Designing a minibinder against a DUF2283 domain-containing protein

A binder for an oily protein surface must cover nonpolar side chains while leaving the nearby polar groups either water or a partner. That was the problem posed by this DUF2283 domain-containing protein from Gemmatimonadaceae, whose site mixed leucines and isoleucines with histidines and charged residues. All structures and binding outcomes here were predicted by computer, and none was measured.

Target sequence: MKWTYDPSVDALMITLLPGKRSKRAEELRPGLICDFDAAGHPISIEILEASSHLPLKNLERLPLPGVMLTLLEASRRAGLDPATLRQQIHNKRLRATKRRREWWVDPSALQDYLDSRAPQGRRNGRKNSARRPVTY

Starting binder: EPPISPEAARFYEQLFDLIAEILSLFFGPEEVEEAMLKIYERMAENSPDFRAFIRSKGYDPDSDEGREYILERLREVRRRRQ

The two are predicted to dock like this:
């Protein structure tokens, strides 16, 4: 699950089922729009005037409560190999929860790690809050 | 309509609980209930798998019984938030 806030129109988009094609959109109530695929599954939710429900500061930064990244999703967001993030979980540098056979990472924990990361094991030794893409 | 697999049943359970938790961050209980019931109706109209899921819970997807499943999930979500 992913979310995006667009401040230009004050809208919050929440993707429930990524990679699904929308067949129809329906306004479930004023300012709440849900997209459905051909099988009638809710695939995304859009909340209009989102700042009237939550402060803008929180909307731009807050991952939704209970929303966790898989290790693969976290690695894609960070531009790092999943094995690299797994090592950081074991080293206690990245907070995560293991459920069954999979690591789950809070988006805020990932951001904390990226903000504090030293550029060890990369060509550049400088501190960097913006990352170079790594091609696979 | 075909029987639902255990994996698909877990998917629908998780999906509805997740949506209810998300909407409850932004809307009051009555608005969440209204939205969830509309989502239920669209799924029941268009998804044989979802209809099989509702039958697997012991409800008739062509009657008001299936809506009671959704209302029970919402009551559980509300109880957790108290």
């Amino acid at each position: 699950m992913k979310w995006t806030y667009d401040p230009s129109v004050d809208a919050l988009m929440i993707t429930l089922l990524p990679g699904k094609r929308s067949k129809r959109a329906e306004e479930l109530r004023p300012g709440l729009i849900c997209d459905f695929d051909a099988a009638g599954h809710p695939i995304s939710i859009e909340i209009l005037e989102a700042s009237s429900h939550l402060p803008l500061k929180n909307l731009e930064r807050l991952p939704l409560p209970g929303v966790m990244l898989t290790l693969l999703e976290a690695s894609r967001r960070a531009g790092l190999d999943p094995a690299t993030l797994r090592q950081q979980i074991h080293n206690k540098r990245l907070r995560a929860t293991k459920r069954r056979r999979e690591w789950w990472v809070d988006p805020s924990a990932l951001q904390d790690y990226l903000d504090s990361r030293a550029p060890q094991g990369r060509r550049n030794g400088r501190k960097n809050s913006a990352r170079r893409p790594v091609t696979y | 309509e075909p029987p639902i697999s255990p994996e698909a049943a877990r998917f629908y359970e998780q999906l509805f609980d997740l949506i209810a938790e998300i909407l409850s961050l932004f809307f009051g209980p009555e608005e969440v209930e209204e939205a969830m019931l509309k989502i239920y109706e669209r799924m029941a109209e268009n998804s044989p798998d979802f209809r099989a899921f509702i039958r697997s819970k012991g409800y008739d997807p062509d009657s008001d019984e299936g809506r009671e499943y959704i209302l029970e999930r919402l009551r559980e979500v509300r109880r957790r938030r108290q």

The 82-residue binder met the target mainly through its first two helices. Each trial made replacements in the best design so far, called the reference.

Trial 1 put valine in place of Ile22 and phenylalanine in place of Ser47. Predicted affinity was far lower. Ile22 had lain against target Met1, Ile14 and Leu64, while Ser47 had only grazed the target. The variant could not be placed reliably, so its contacts offered no explanation.

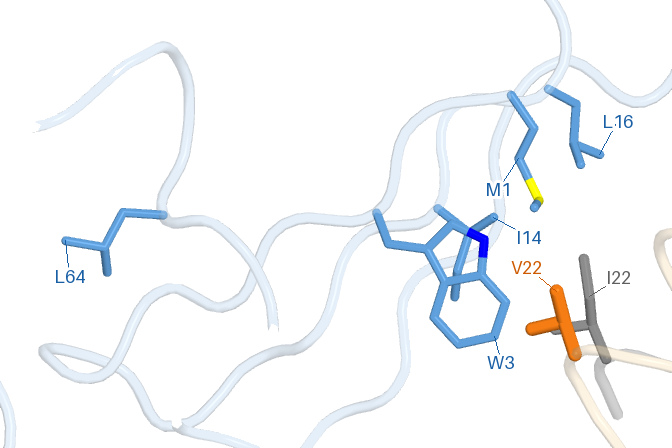
Valine in place of binder Ile22 near target Met1, Ile14 and Leu64, with the old side chain gray, the new one orange and target residues blue. The close-ups each come from a single predicted structure, whose polar contacts are dashed; the text follows the consensus of the predictions, so the two can differ.

Trial 2, with valine in place of Ala35 and glycine in place of Asn46, was predicted to bind more tightly. Ala35 had reached only target Leu28, whereas valine also met Arg29 and Leu32, plausibly burying more nonpolar surface. Glycine nearly lost touch with target Ala39, but neighboring binder Ser47 gained a backbone hydrogen bond to that residue. Either replacement could have helped, and both entered the reference.

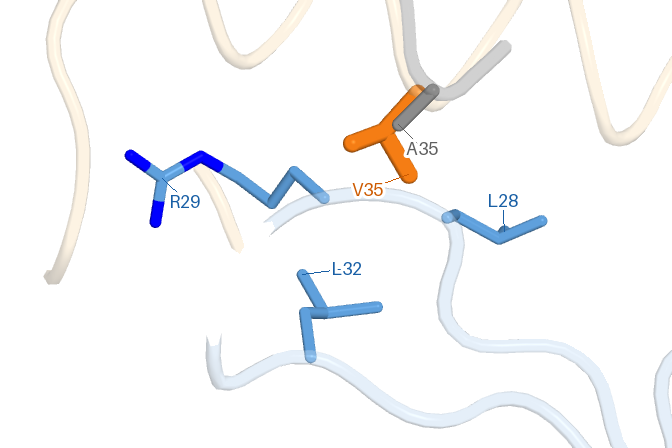
Valine in place of binder Ala35, beside target Leu28, Arg29 and Leu32.

In trial 3, phenylalanine in place of Leu25 and valine in place of Ile39 were computed to be unfavorable. The ring added target Pro63 to an existing contact with Leu62. The shorter valine kept target Pro42 but lost Leu28 and Phe36, which may have outweighed that gain.

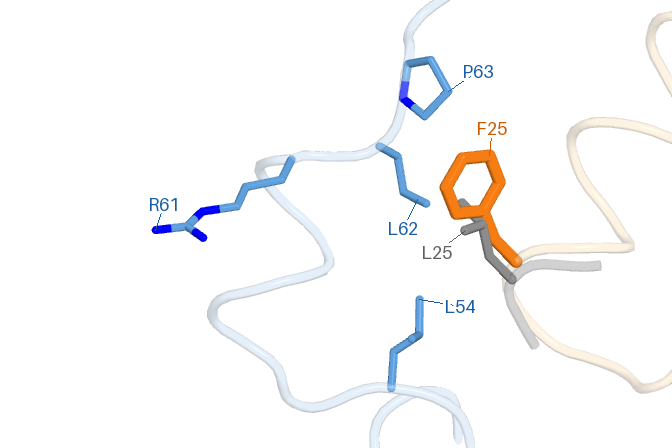
Phenylalanine in place of binder Leu25, near target Leu62 and Pro63.

Trial 4 combined phenylalanine in place of Leu18, lysine in place of Phe26 and threonine in place of Ser47. The set was predicted to be strongly deleterious. Phe26 had nestled among target Leu12, Ile47, His53, Leu54, Leu59 and Leu62. Lysine kept only Ile47 and hydrogen-bonded to the Glu49 backbone, probably a poor exchange in such oily surroundings. Phe18 reached additional nonpolar residues, and Thr47 still bonded to target Ala39.

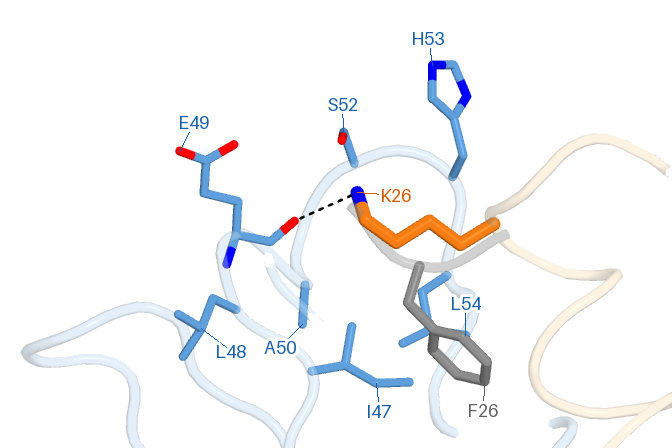
Lysine in place of binder Phe26, near target Ile47, Glu49, His53 and Leu54.

Trial 5 introduced histidine in place of Leu15, phenylalanine in place of Glu21 and proline in place of Lys38. Predicted affinity was lower. Position 15 lost target Pro42, position 21 lost Pro63, and position 38 lost its hydrogen bond to the Leu28 backbone. Proline cannot donate such a bond and may also have strained the helix.

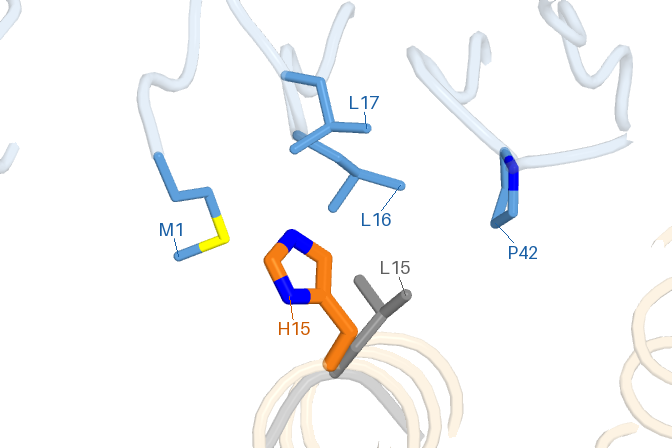
Histidine in place of binder Leu15, near target Leu16, Leu17 and Pro42.

With proline in place of Phe26 and asparagine in place of Glu31, trial 6 was predicted to bind more weakly. Asn31 still touched target Arg29, though without a complementary charge. Pro26 retained only target His53, so leaving the nonpolar cluster uncovered was a likely cost.

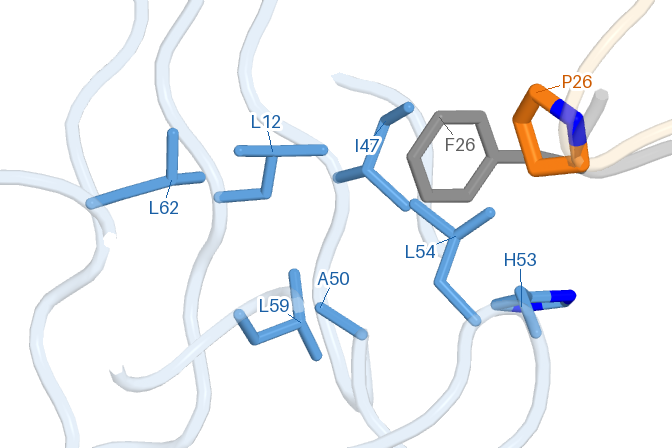
Proline in place of binder Phe26, near target Leu12, Ile47, His53 and Leu54.

Trial 7 placed tyrosine at Ile19, alanine at Leu23 and glutamate at Phe27, and predicted affinity fell sharply. Tyrosine kept target Ile45 but lost Leu16 and Pro42, while alanine gave up a faint contact with Leu32. Glutamate held none of the phenylalanine's partners, target Arg29, Leu32, Ile47 and His53. A negative charge appeared to be no substitute for the ring, even near an arginine.

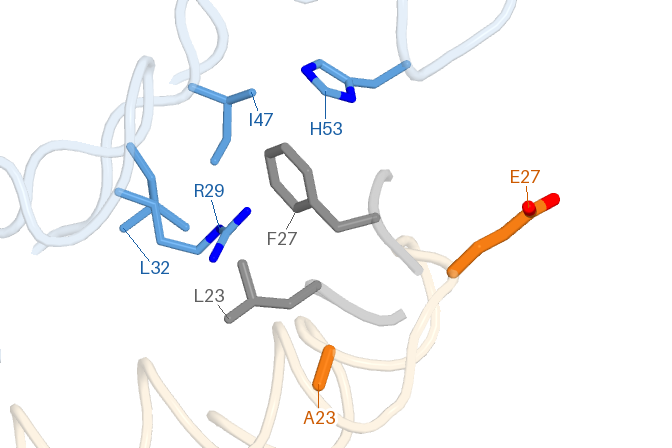
Glutamate in place of binder Phe27 and alanine in place of Leu23, near target Arg29, Leu32, Ile47 and His53.

Valine in place of Ile19 and lysine in place of Gly46 were computed to be unfavorable in trial 8. Valine kept target Leu16 but lost Pro42 and Ile45. Lysine reached target Ala39 and Gly40, yet the backbone bond from binder Ser47 to Ala39 disappeared, perhaps because the turn had shifted.

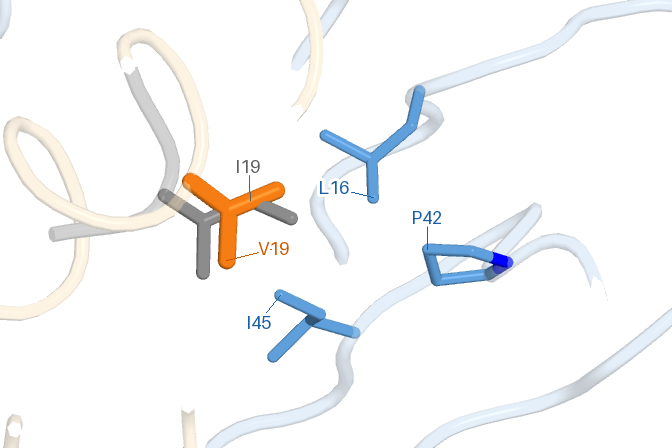
Valine in place of binder Ile19, near target Leu16, Pro42 and Ile45.

Trial 9 used serine in place of Tyr12, tyrosine in place of Glu31 and valine in place of Ile39. It was predicted to bind more weakly. Tyr31 added a contact with target Leu32, but serine lost the hydrogen bond to His41 and Val39 only brushed Leu28. Binder Ser47 also lost its backbone bond. For a second time, valine seemed too short to reach target Phe36.

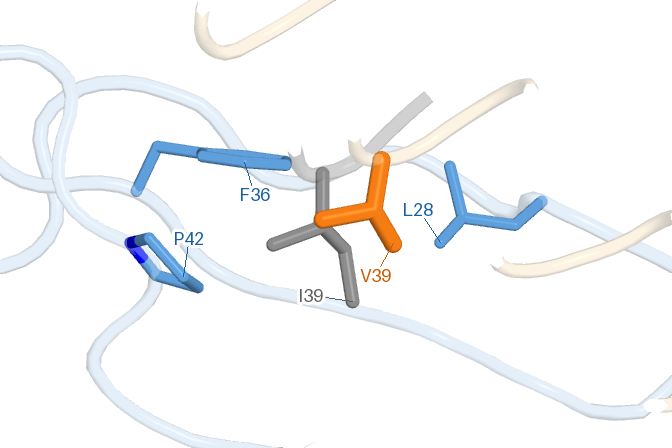
Valine in place of binder Ile39, near target Leu28, Phe36 and Pro42.

In trial 10, phenylalanine in place of Glu21, leucine in place of Phe26 and glutamate in place of Arg42 were predicted to be deleterious. Phe21 found no lasting partner. Glu42 relieved a like-charge pairing with target Arg24, forming a salt bridge there but losing the one to Glu26. Leucine kept target Leu12, Ile47 and Leu54 while losing His53, Leu59 and Leu62, which suggested that size mattered along with hydrophobicity.

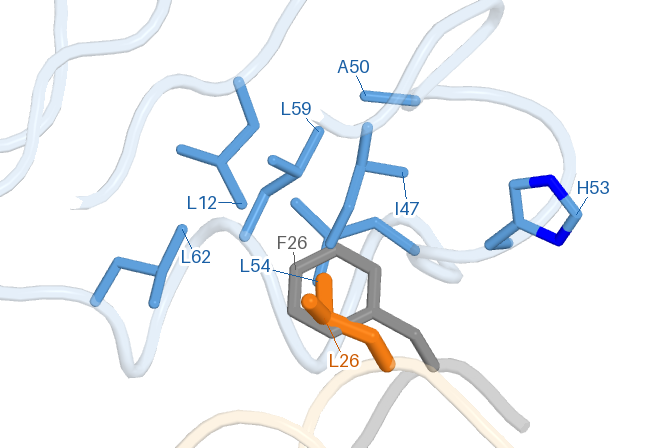
Leucine in place of binder Phe26, near target Leu12, Ile47, His53 and Leu54.

Trial 11 paired phenylalanine in place of Tyr12 with proline in place of Lys38. Predicted affinity was much lower. Without the hydroxyl, position 12 lost its hydrogen bond to target His41 and scarcely touched it. Proline again removed the bond to the target Leu28 backbone. Both bonds may have mattered, though their shares could not be separated.

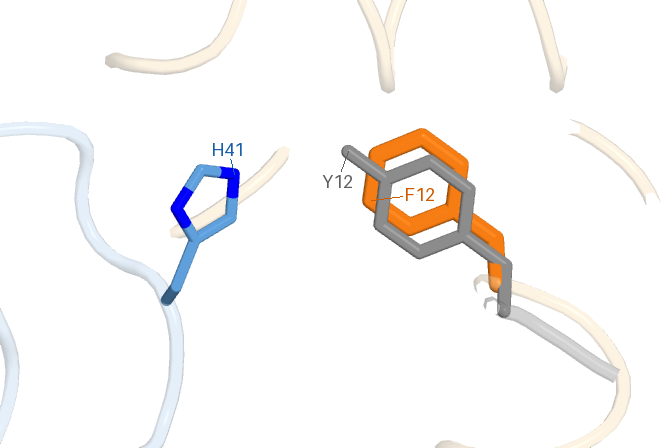
Phenylalanine in place of binder Tyr12, beside target His41.

Trial 12 brought aspartate in place of Leu18, glutamine in place of Glu21 and serine in place of Gly28. Predicted affinity was higher, and all three joined the reference. Asp18 kept target Met1, positions 18 and 21 both lost Pro63, and loop position 28 remained out of contact. These changes did not explain the gain. Shifts elsewhere may have contributed, as binder Leu23 met target Leu32, Phe26 met Trp3, and Glu31 formed a salt bridge with Arg29.

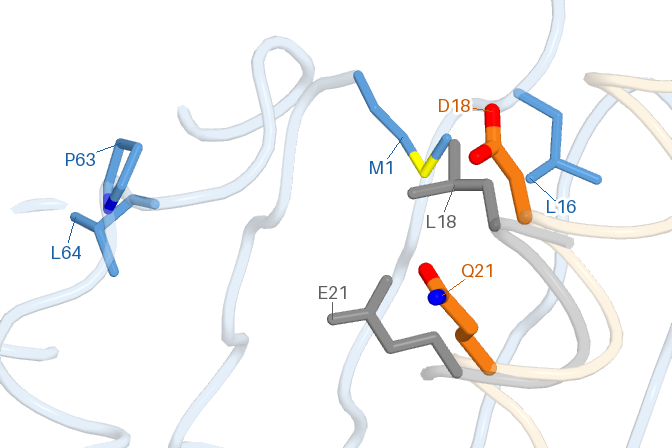
Aspartate in place of binder Leu18 and glutamine in place of Glu21, near target Met1 and Pro63.

Alanine in place of Ile22 and glutamate in place of Asp64 were predicted to be neutral in trial 13, and the reference stood. Alanine kept target Met1 and exchanged Ile14 for Trp3, while binder position 64 stayed clear of the target. This tolerance of a small residue hinted that Phe47 had been the larger problem in trial 1, although the starting points differed.

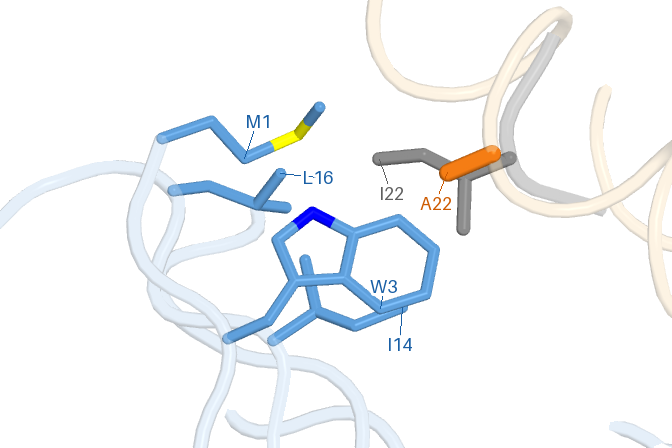
Alanine in place of binder Ile22, near target Met1, Trp3 and Ile14.

Trial 14, with tyrosine in place of Phe27 and leucine in place of Ala52, left predicted affinity about the same and was not adopted. Tyrosine kept target Arg29 and Leu32 and traded Ile47 for His53, so either ring seemed to serve. Binder position 52, in the third helix, made no steady contact before or after.

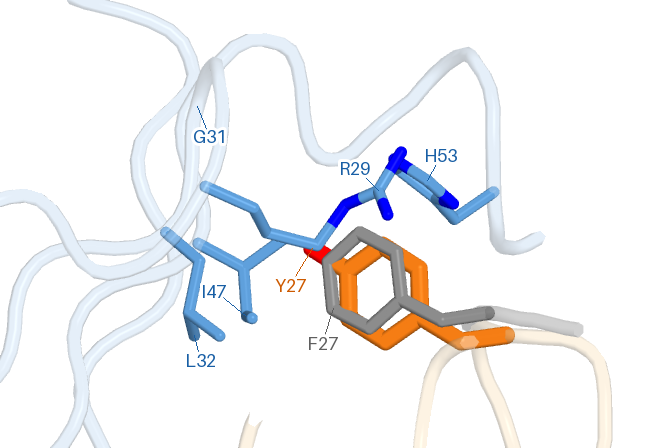
Tyrosine in place of binder Phe27, near target Arg29, Leu32, Ile47 and His53.

In trial 15, alanine in place of Ile19 and leucine in place of Ala52 were predicted to be neutral, leaving the reference unchanged. Alanine lost target Pro42 and barely reached Leu16, but binder Leu15 gained Leu16, Leu17 and His41, possibly compensating. Lost packing at position 19 was therefore a doubtful explanation for trials 7 and 8.

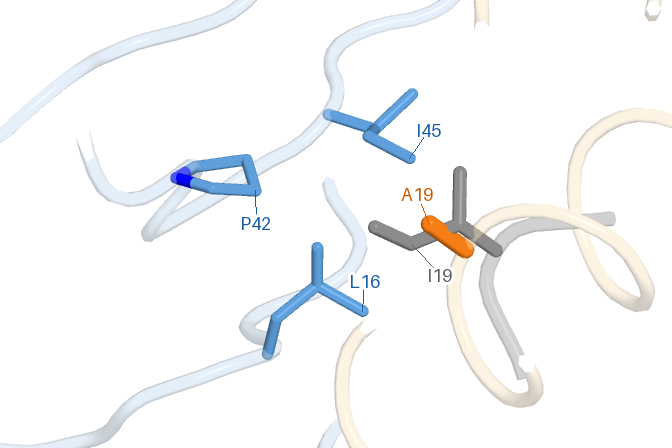
Alanine in place of binder Ile19, near target Leu16, Pro42 and Ile45.

Trial 16 put glycine in place of Ile19, glutamate in place of Leu25 and proline in place of Ser47. It was predicted to bind far more weakly. Gly19 lost its contacts and may have loosened the helix, and Glu25 left target Trp3. Proline rested against target Ala39, Gly40 and His41 but lacked the serine's hydrogen bonds to Ala39 and His41.

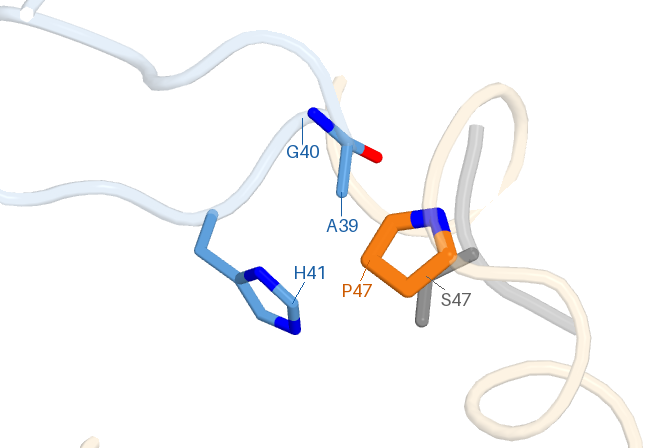
Proline in place of binder Ser47, beside target Ala39, Gly40 and His41.

The best design came from trial 12 and carried Asp18, Gln21, Ser28, Val35 and Gly46. Its predicted affinity was far higher than that of the start, and its interface was modelled with confidence.

Final binder: EPPISPEAARFYEQLFDDIAQILSLFFSPEEVEEVMLKIYERMAEGSPDFRAFIRSKGYDPDSDEGREYILERLREVRRRRQ

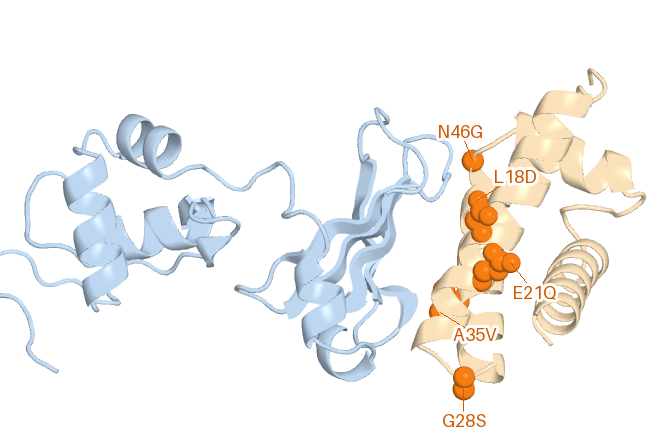
The final complex, with the target pale blue, the binder pale orange and side chains that differ from the start as orange spheres.

Since replacements always came in groups, the lessons for single positions remained inferences. The predictions favored a nonpolar core with binder Phe26 against target Trp3, Leu12, Ile47, His53 and Leu54, an aromatic ring at binder position 27, and Val35 and Ile39 around target Leu28. At the edges they favored polar partners: binder Tyr12 for target His41, Lys38 for the Leu28 backbone, Glu31 for Arg29, Arg42 for Glu26, and Ser47, following Gly46, for Ala39 and His41. Binder positions 19 and 22 each tolerated alanine, and position 18 accepted aspartate. The predictions argued against charge at binder positions 26 and 27, shorter side chains at 26 and 39, proline in the contacting helices, and the loss of Tyr12 or Ser47.